We began with an antibody Fv set against a cold-shock domain (CSD) protein from the Parcubacteria group.

The target: MPKKEFGTVKFYNIAKSYGFIESDGKDDIFFPFKAFADDVTAGDVRKLKGAKVEFTTEPGKEGKVFVKNLRPVSAKK

The starting design: VH: QVQLVQSGAEVKKPGASVKVSCKAFGYTSTDYFMHWVRQAPGQGLEWVGWILDDDEGTRYAQKFQGRVTMTRDTSISTAYMELSRLRSDDTAVYYCARNGPNSISNMASWGQGTMVTVSS VL: DIQMTQSPSSVSASVGDRVTIACQASQYDYADVNWYQQRPGKAPQLLIYKTSNLQSGVPSRFSGSGSGTDFTLTINSLQPEDFATYYCQQQDLSPSTFGGGTKLEIK

The two are predicted to dock like this:
Amino acid sequence: MPKKEFGTVKFYNIAKSYGFIESDGKDDIFFPFKAFADDVTAGDVRKLKGAKVEFTTEPGKEGKVFVKNLRPVSAKK
Amino acid sequence: QVQLVQSGAEVKKPGASVKVSCKAFGYTSTDYFMHWVRQAPGQGLEWVGWILDDDEGTRYAQKFQGRVTMTRDTSISTAYMELSRLRSDDTAVYYCARNGPNSISNMASWGQGTMVTVSS
Amino acid sequence: DIQMTQSPSSVSASVGDRVTIACQASQYDYADVNWYQQRPGKAPQLLIYKTSNLQSGVPSRFSGSGSGTDFTLTINSLQPEDFATYYCQQQDLSPSTFGGGTKLEIK
């Protein structure tokens, strides 16, 4: 039962298909193209730098985490 | 439904360039990755690259770096692939393909293919 | 760049058989794979995206699974229209490579 997390995209390199999420008081979190949720659009990708995002993490090998279900947080409501 | 329609077959000499077009019909949003994939006669699929935006929004396979340019004209829903300094082993069918609505990581819609023949 | 190795390169099977096609990535990167079907003289068609998601309109006899570096496409109860070439493709960091293809032939 993964818990939803939030952060802000520090940058996303479109050509190289990776970026980092910054969160309050924590180290930046790497994310690859694979991390995007199924409903993320190419338009969302274009506007990803500085976007507020929600995501989940899964534990990986050697203490790494994998970002999953990454999507922009809607400003509505 | 999206339909991708490509330009017609081309016959070129070694050293020339070719520019293949891919026009989208139906839902014409510009919010998609357009891929180019080629297939030499009797061979498998070979990814050439993708474009999201003309500037920093392109990625090319290493073997085509320096010879391929991908562009798009969003006003007419058309993407282009130009391959320069052609040689005989560039003879192939070139496909455009774009992601579907359920994932940005797939090639859900494909054009019919454009045969490019390079011969002297 | 990640290389995708498909096996077998060809397989002979009969209508009604179960067939499994394997695809292996050259390095672990928690990447997903897509699977495509190509009938002779036709453009490829998407079957499976993100390893296990069935594309709309694709029969349920197709399924995908795998993780890490090892992925499979399974076809249950083969039908005559399933005799085609199948390609896997990795789309992560650099969606640059297809597997070499697996030709599924009628026995």

Every structure and binding change here is a computed prediction, not a measurement. Numbering runs sequentially along each chain, with antibody residues marked heavy or light.

At the start, heavy D31 and D53 formed salt bridges with target R46, while heavy W50 and L52 rested against target I14. Heavy F33, I104 and S105 gathered around the target's own F33. Light K50 paired with target D38, and light Y30 and D92 lay against target K34. This was our first reference, the running best on which each candidate was built.

## Candidate 1: light D32Y

Light D32, in CDR-L1, only grazed target K34. In this model, D32Y appeared to leave binding no better or worse. Tyrosine was just as peripheral, and we kept the reference.

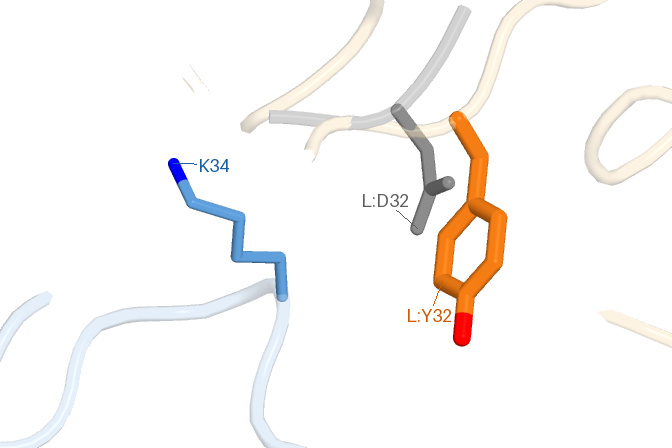
Light D32Y beside target K34, with the old side chain gray, the new one orange and target residues blue. These views use one predicted model apiece and draw its polar contacts as dashes; a bond that most other predictions lack is treated as absent in the text.

## Candidate 2: light A31Q

Next door, light A31 also skimmed target K34. A31Q was evaluated for binding, and the predicted call was neutral. The longer side chain found no new partner and was dropped.

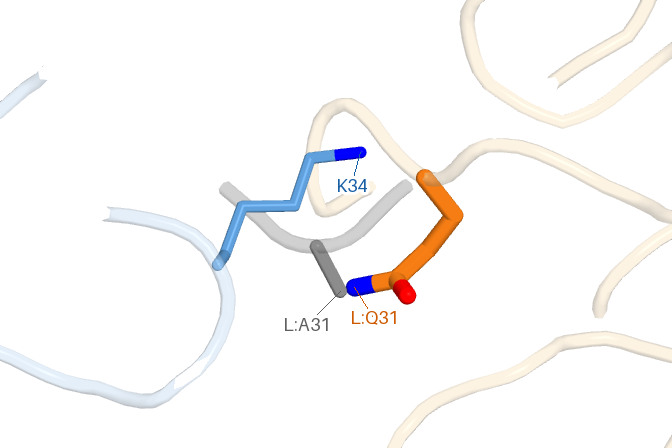
Light A31Q near target K34.

## Candidate 3: light Y30F and D32Y

Light Y30 touched target K34 and F66, with a backbone hydrogen bond to the lysine, which light D32 merely brushed. The Y30F and D32Y form was predicted to grip just as tightly. Phenylalanine kept only target F66 and tyrosine made no lasting contact, so the lost contacts seemed dispensable. The reference stood.

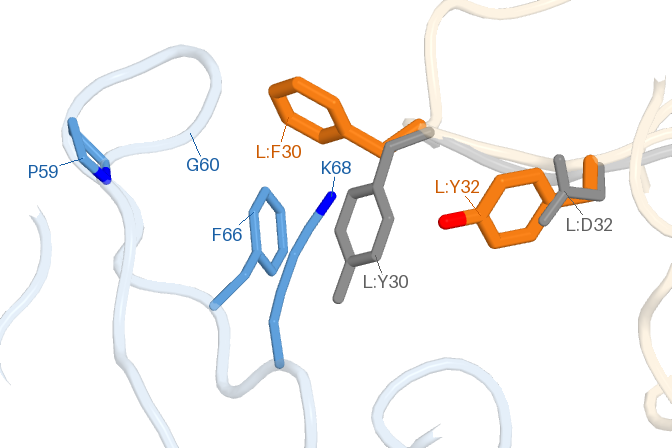
Light Y30F and D32Y near target F66 and K68, with the old binder overlaid on the new pose.

## Candidate 4: light D92W

Light D92, in CDR-L3, lay against target K34. The model said D92W weakened the interface, so we discarded it. Its pose was too uncertain to read, though trading an acid for a bulky ring beside a lysine plausibly cost attraction.

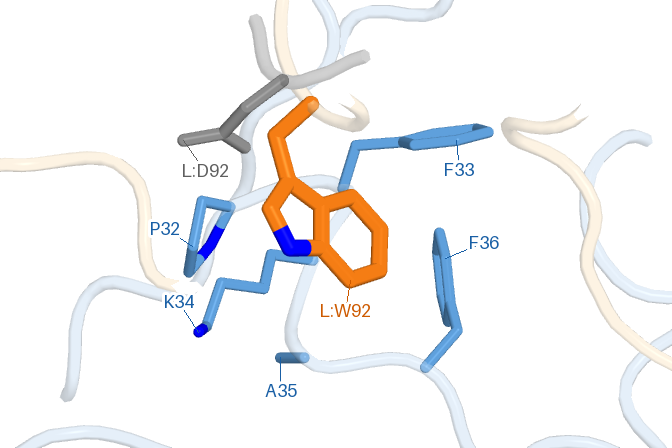
Light D92W overlaid on the earlier pose, beside target P32 through F36.

## Candidate 5: heavy N102R and I104L

In CDR-H3, heavy N102 grazed target D38, while heavy I104 nestled among target F33, F36, V40 and T41. With N102R and I104L, predicted binding stayed put, as did the reference. Leucine covered the same largely hydrophobic patch, and arginine formed no salt bridge.

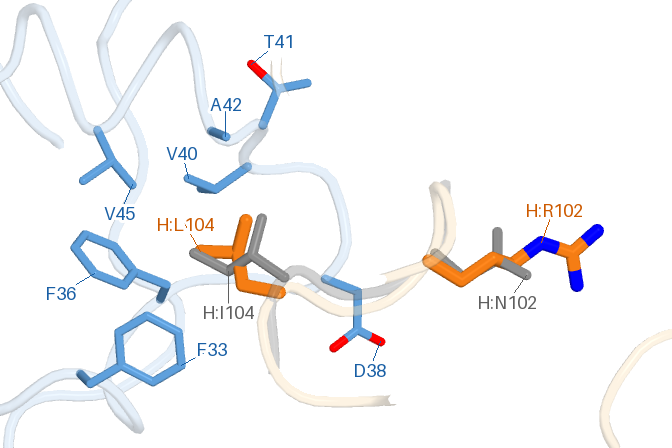
Heavy N102R and I104L with target F33, F36, D38, V40 and T41.

## Candidate 6: heavy S105R

Heavy S105, also in CDR-H3, rested on target F33. The S105R variant, modelled in complex, was seemingly a stronger binder and became the reference. Arginine kept that contact and hydrogen-bonded to the backbone of target F33 and F36, probably because its long side chain could bring donors to carbonyls beyond serine's reach. Meanwhile light L93 met target F33, and light Y30 left target F66.

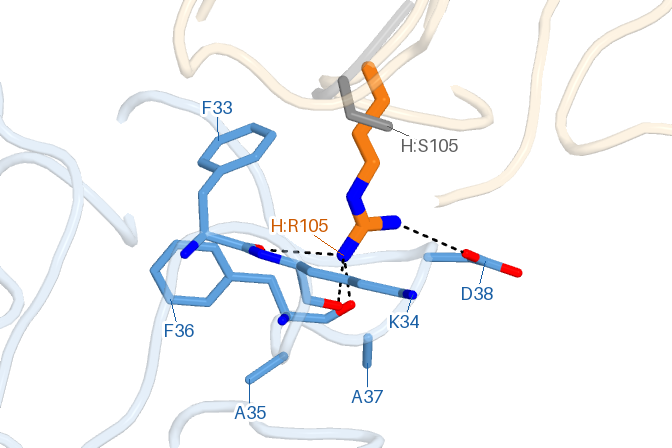
Heavy S105R beside target F33 through D38.

## Candidate 7: heavy Y32F

Heavy Y32, in CDR-H1, scarcely reached target A42. In this model, Y32F appeared to make no difference to binding. Phenylalanine stayed equally marginal, suggesting the hydroxyl mattered little, and we left the reference alone.

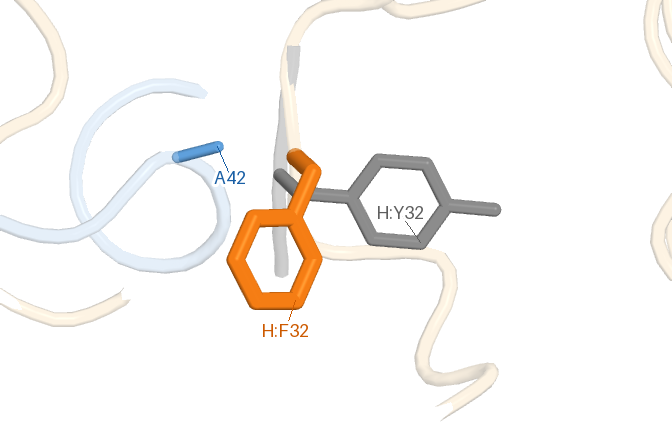
Heavy Y32F near target A42.

## Candidate 8: light L93D and S94G

In CDR-L3, light L93 leaned on target F33, and light S94 brushed target K16 and S17. For L93D with S94G, the computed call on binding was favorable, and both entered the reference. The new residues hardly touched the target, but heavy R59 now met target K16 and hydrogen-bonded to target S17. Perhaps a trimmer loop let the partners settle differently, though this pair alone could not apportion credit.

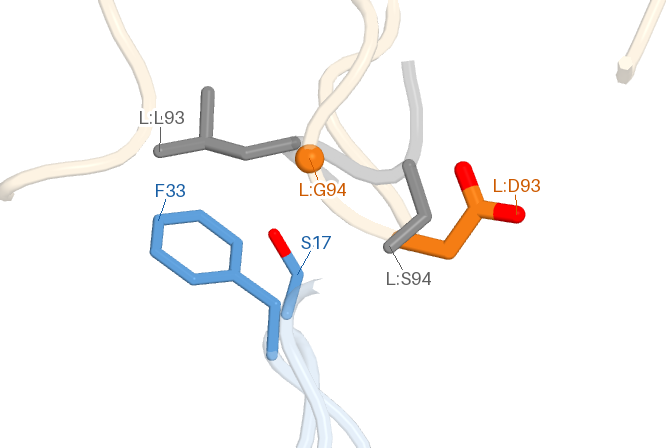
Light L93D and S94G near target S17 and F33, with the old binder overlaid on the new pose.

## Candidate 9: heavy F33V and light G94W

Heavy F33, in CDR-H1, contacted target F33 and A42; light G94 skimmed target S17 and F33. The F33V and G94W form was predicted to grip far less tightly and was dropped. No reliable pose emerged, so lost aromatic packing and a crowded light loop both remained guesses.

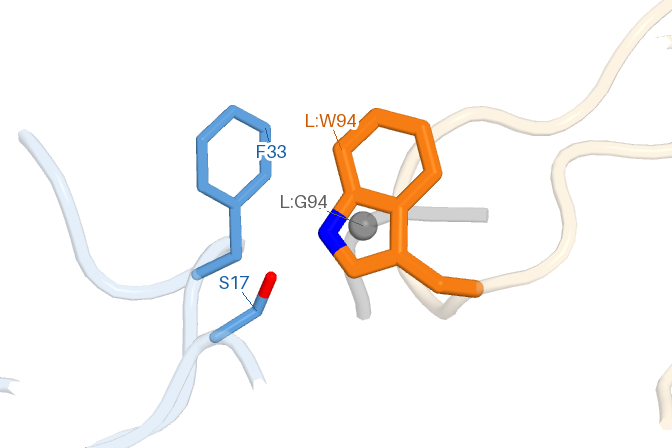
Light G94W overlaid on the earlier pose, near target S17 and F33.

## Candidate 10: heavy L52F and R105S

Heavy L52, in CDR-H2, touched target I14 and R46. Heavy R105 held target F33 and F36 and by now formed a salt bridge with target D38. The model said L52F with R105S weakened the interface, so neither stayed. Phenylalanine still packed but lost a backbone hydrogen bond to target R46, and serine held nothing steadily. Undoing the arginine's earlier gain was a likely contributor.

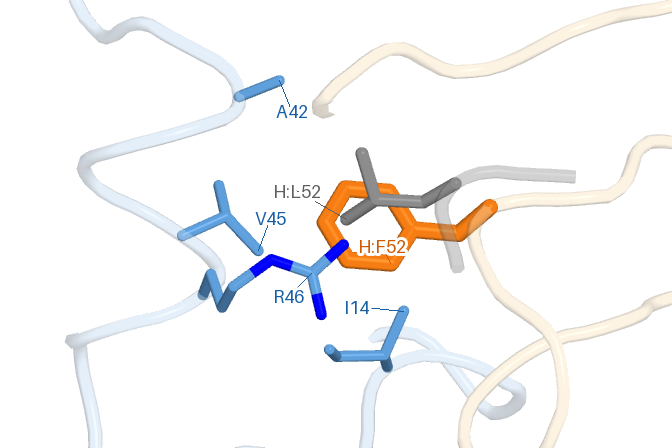
Heavy L52F among target I14, A42, V45 and R46.

## Candidate 11: heavy R105V and light D93L

Heavy R105 had those same partners, while light D93 grazed target S17 and F33. With R105V and D93L, predicted binding went down sharply, and the reference stood. Both new side chains touched target F33, but the arginine's hydrogen bonding and salt bridge vanished. Hydrophobic contact was apparently no substitute, although either mutation could have contributed.

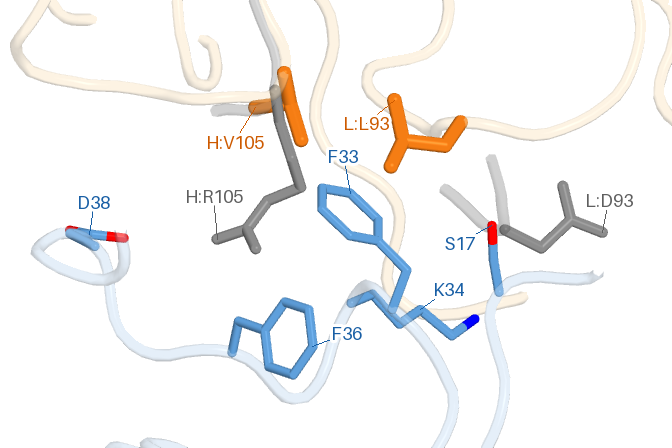
Heavy R105V and light D93L with target S17, F33, F36 and D38.

## Candidate 12: light Y30E

Light Y30 was back against target F66 in the reference. Modelled in complex, the Y30E variant was seemingly no different as a binder and was not kept. It gained a backbone hydrogen bond to target K34 and a salt bridge with target K68, but sat near target E58, where repulsion may have cancelled the benefit.

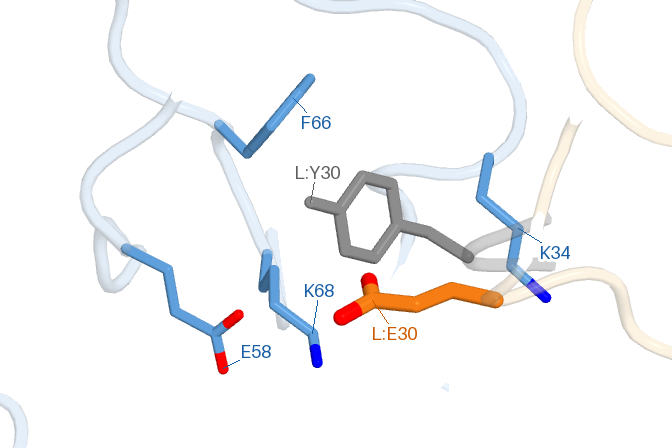
Light Y30E among target K34, E58, F66 and K68.

## Candidate 13: light D32Y and P95A

Neither light D32 in CDR-L1 nor light P95 in CDR-L3 had a lasting target contact. In this model, D32Y with P95A appeared to improve binding, and both joined the reference.

The new residues also stayed clear of the target. Elsewhere, heavy R59 shifted from target K16 to A15, and heavy R105 exchanged its salt bridge for a hydrogen bond to the backbone of target K34. Removing proline may have relaxed the loop, but P95A was never tested alone, and the contacts offered no clear explanation.

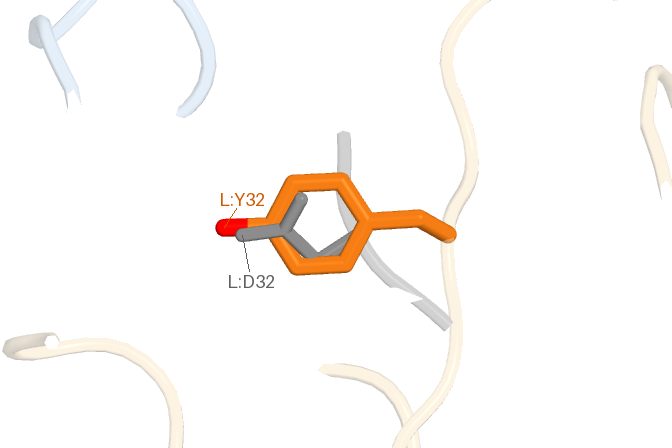
Light D32Y, with no target residue close enough to draw.

## Candidate 14: heavy R59E and light K50Y

Heavy R59, in CDR-H2, touched target A15 and hydrogen-bonded to target S17; light K50, in CDR-L2, paired with target D38. The predicted call on R59E with K50Y was strongly unfavorable, and we kept neither. Glutamate retained arginine's contacts, while tyrosine replaced the salt bridge with a hydrogen bond. Losing that charge pair may have hurt, but so may the heavy-chain charge reversal.

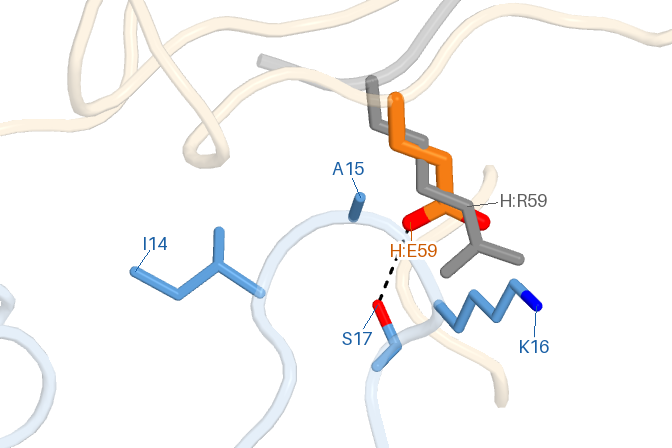
Heavy R59E beside target I14 through S17.

## Candidate 15: heavy E56Y and light G94L

Heavy E56, in CDR-H2, brushed target I14 and A15, as light G94 did target S17 and F33. The E56Y and G94L form had a much looser predicted grip and was discarded. Tyrosine hardly reached the target, leucine made no stable contact, and heavy R59 lost target A15 and S17. New contacts from light D93 suggested a rearrangement that failed to compensate.

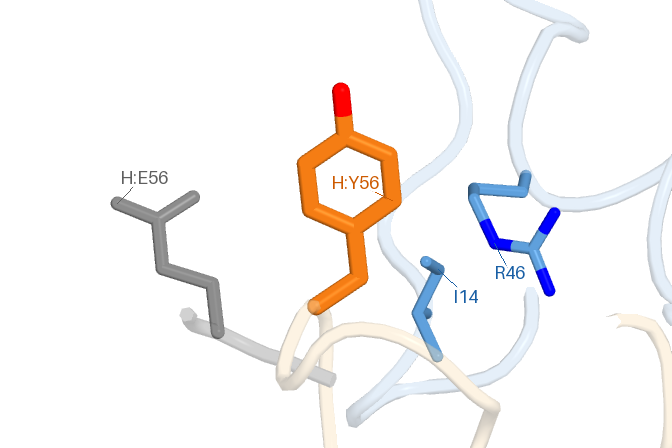
Heavy E56Y with target I14 and R46.

## Candidate 16: light G94D

Here light G94, at the fringe of target S17 and F33, changed alone. The model said G94D greatly weakened the interface, so glycine stayed. Aspartate found no steady partner, heavy R59 left target A15, and light D92 lost its backbone hydrogen bond with target K34. Together with the tryptophan and leucine candidates, this suggested the loop needed glycine's smallness or flexibility.

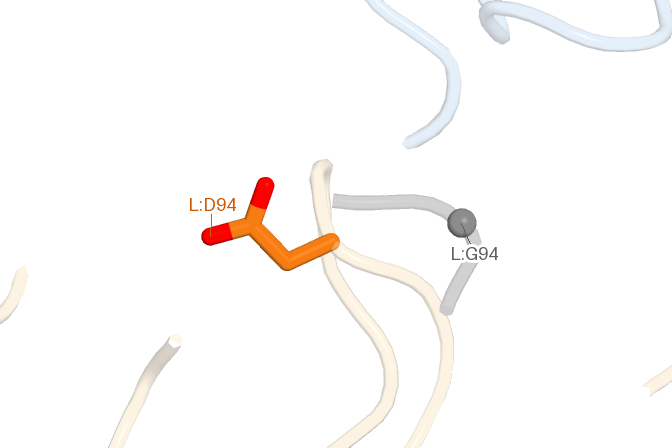
Light G94D, with the old binder overlaid on the new pose and no target residue near enough to draw.

## Candidate 17: heavy G57V and light D92F

Heavy G57, in CDR-H2, grazed target I14; light D92 held target K34 through packing, a backbone hydrogen bond and a salt bridge. With G57V and D92F, predicted binding fell steeply, and neither was kept. Valine packed against target I14, while phenylalanine retained only packing with target K34. The lost polar bonds were a plausible cause, consistent with light D92W, though valine might also have strained its loop.

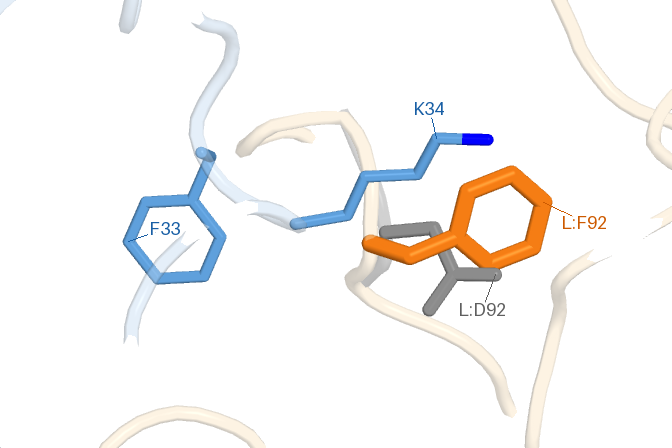
Light D92F beside target F33 and K34.

## What the predictions favored

The best design was candidate 13, carrying heavy S105R and light D32Y, L93D, S94G and P95A. It was predicted to bind far better than the start, with moderate confidence in its interface.

The final design: VH: QVQLVQSGAEVKKPGASVKVSCKAFGYTSTDYFMHWVRQAPGQGLEWVGWILDDDEGTRYAQKFQGRVTMTRDTSISTAYMELSRLRSDDTAVYYCARNGPNSIRNMASWGQGTMVTVSS VL: DIQMTQSPSSVSASVGDRVTIACQASQYDYAYVNWYQQRPGKAPQLLIYKTSNLQSGVPSRFSGSGSGTDFTLTINSLQPEDFATYYCQQQDDGASTFGGGTKLEIK

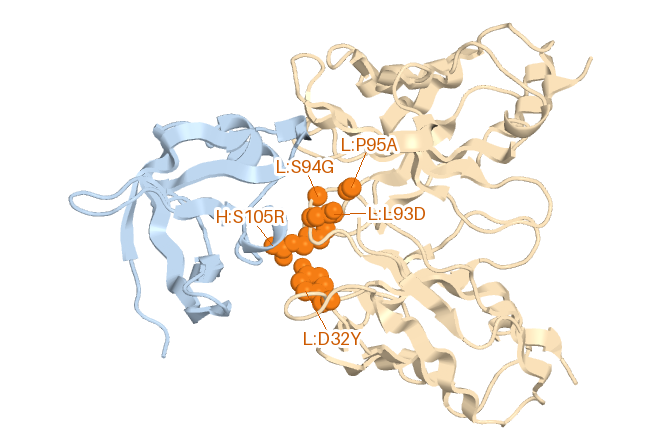
The final complex, with the target pale blue, the binder pale orange and side chains changed from the start as orange spheres.

So what did this target want? The predictions favored arginine at heavy 105, donating hydrogen bonds to the backbone of target F33, K34 and F36, an acid at light 92 facing target K34, and glycine at light 94.

Around these, the best design kept hydrophobic side chains at heavy 33 and 104 against target F33 and A42, and at heavy 50 and 52 against target I14. Acids at heavy 31 and 53 met target R46, light K50 met target D38, and heavy R59 reached target S17, though none of these positions was tested alone.

Light 30 and 31 and heavy 32 tolerated the mutations tried. The predictions argued against aromatic rings at light 92, larger side chains at light 94, and combinations that removed the positive charge at heavy 105 or those at heavy 59 and light 50.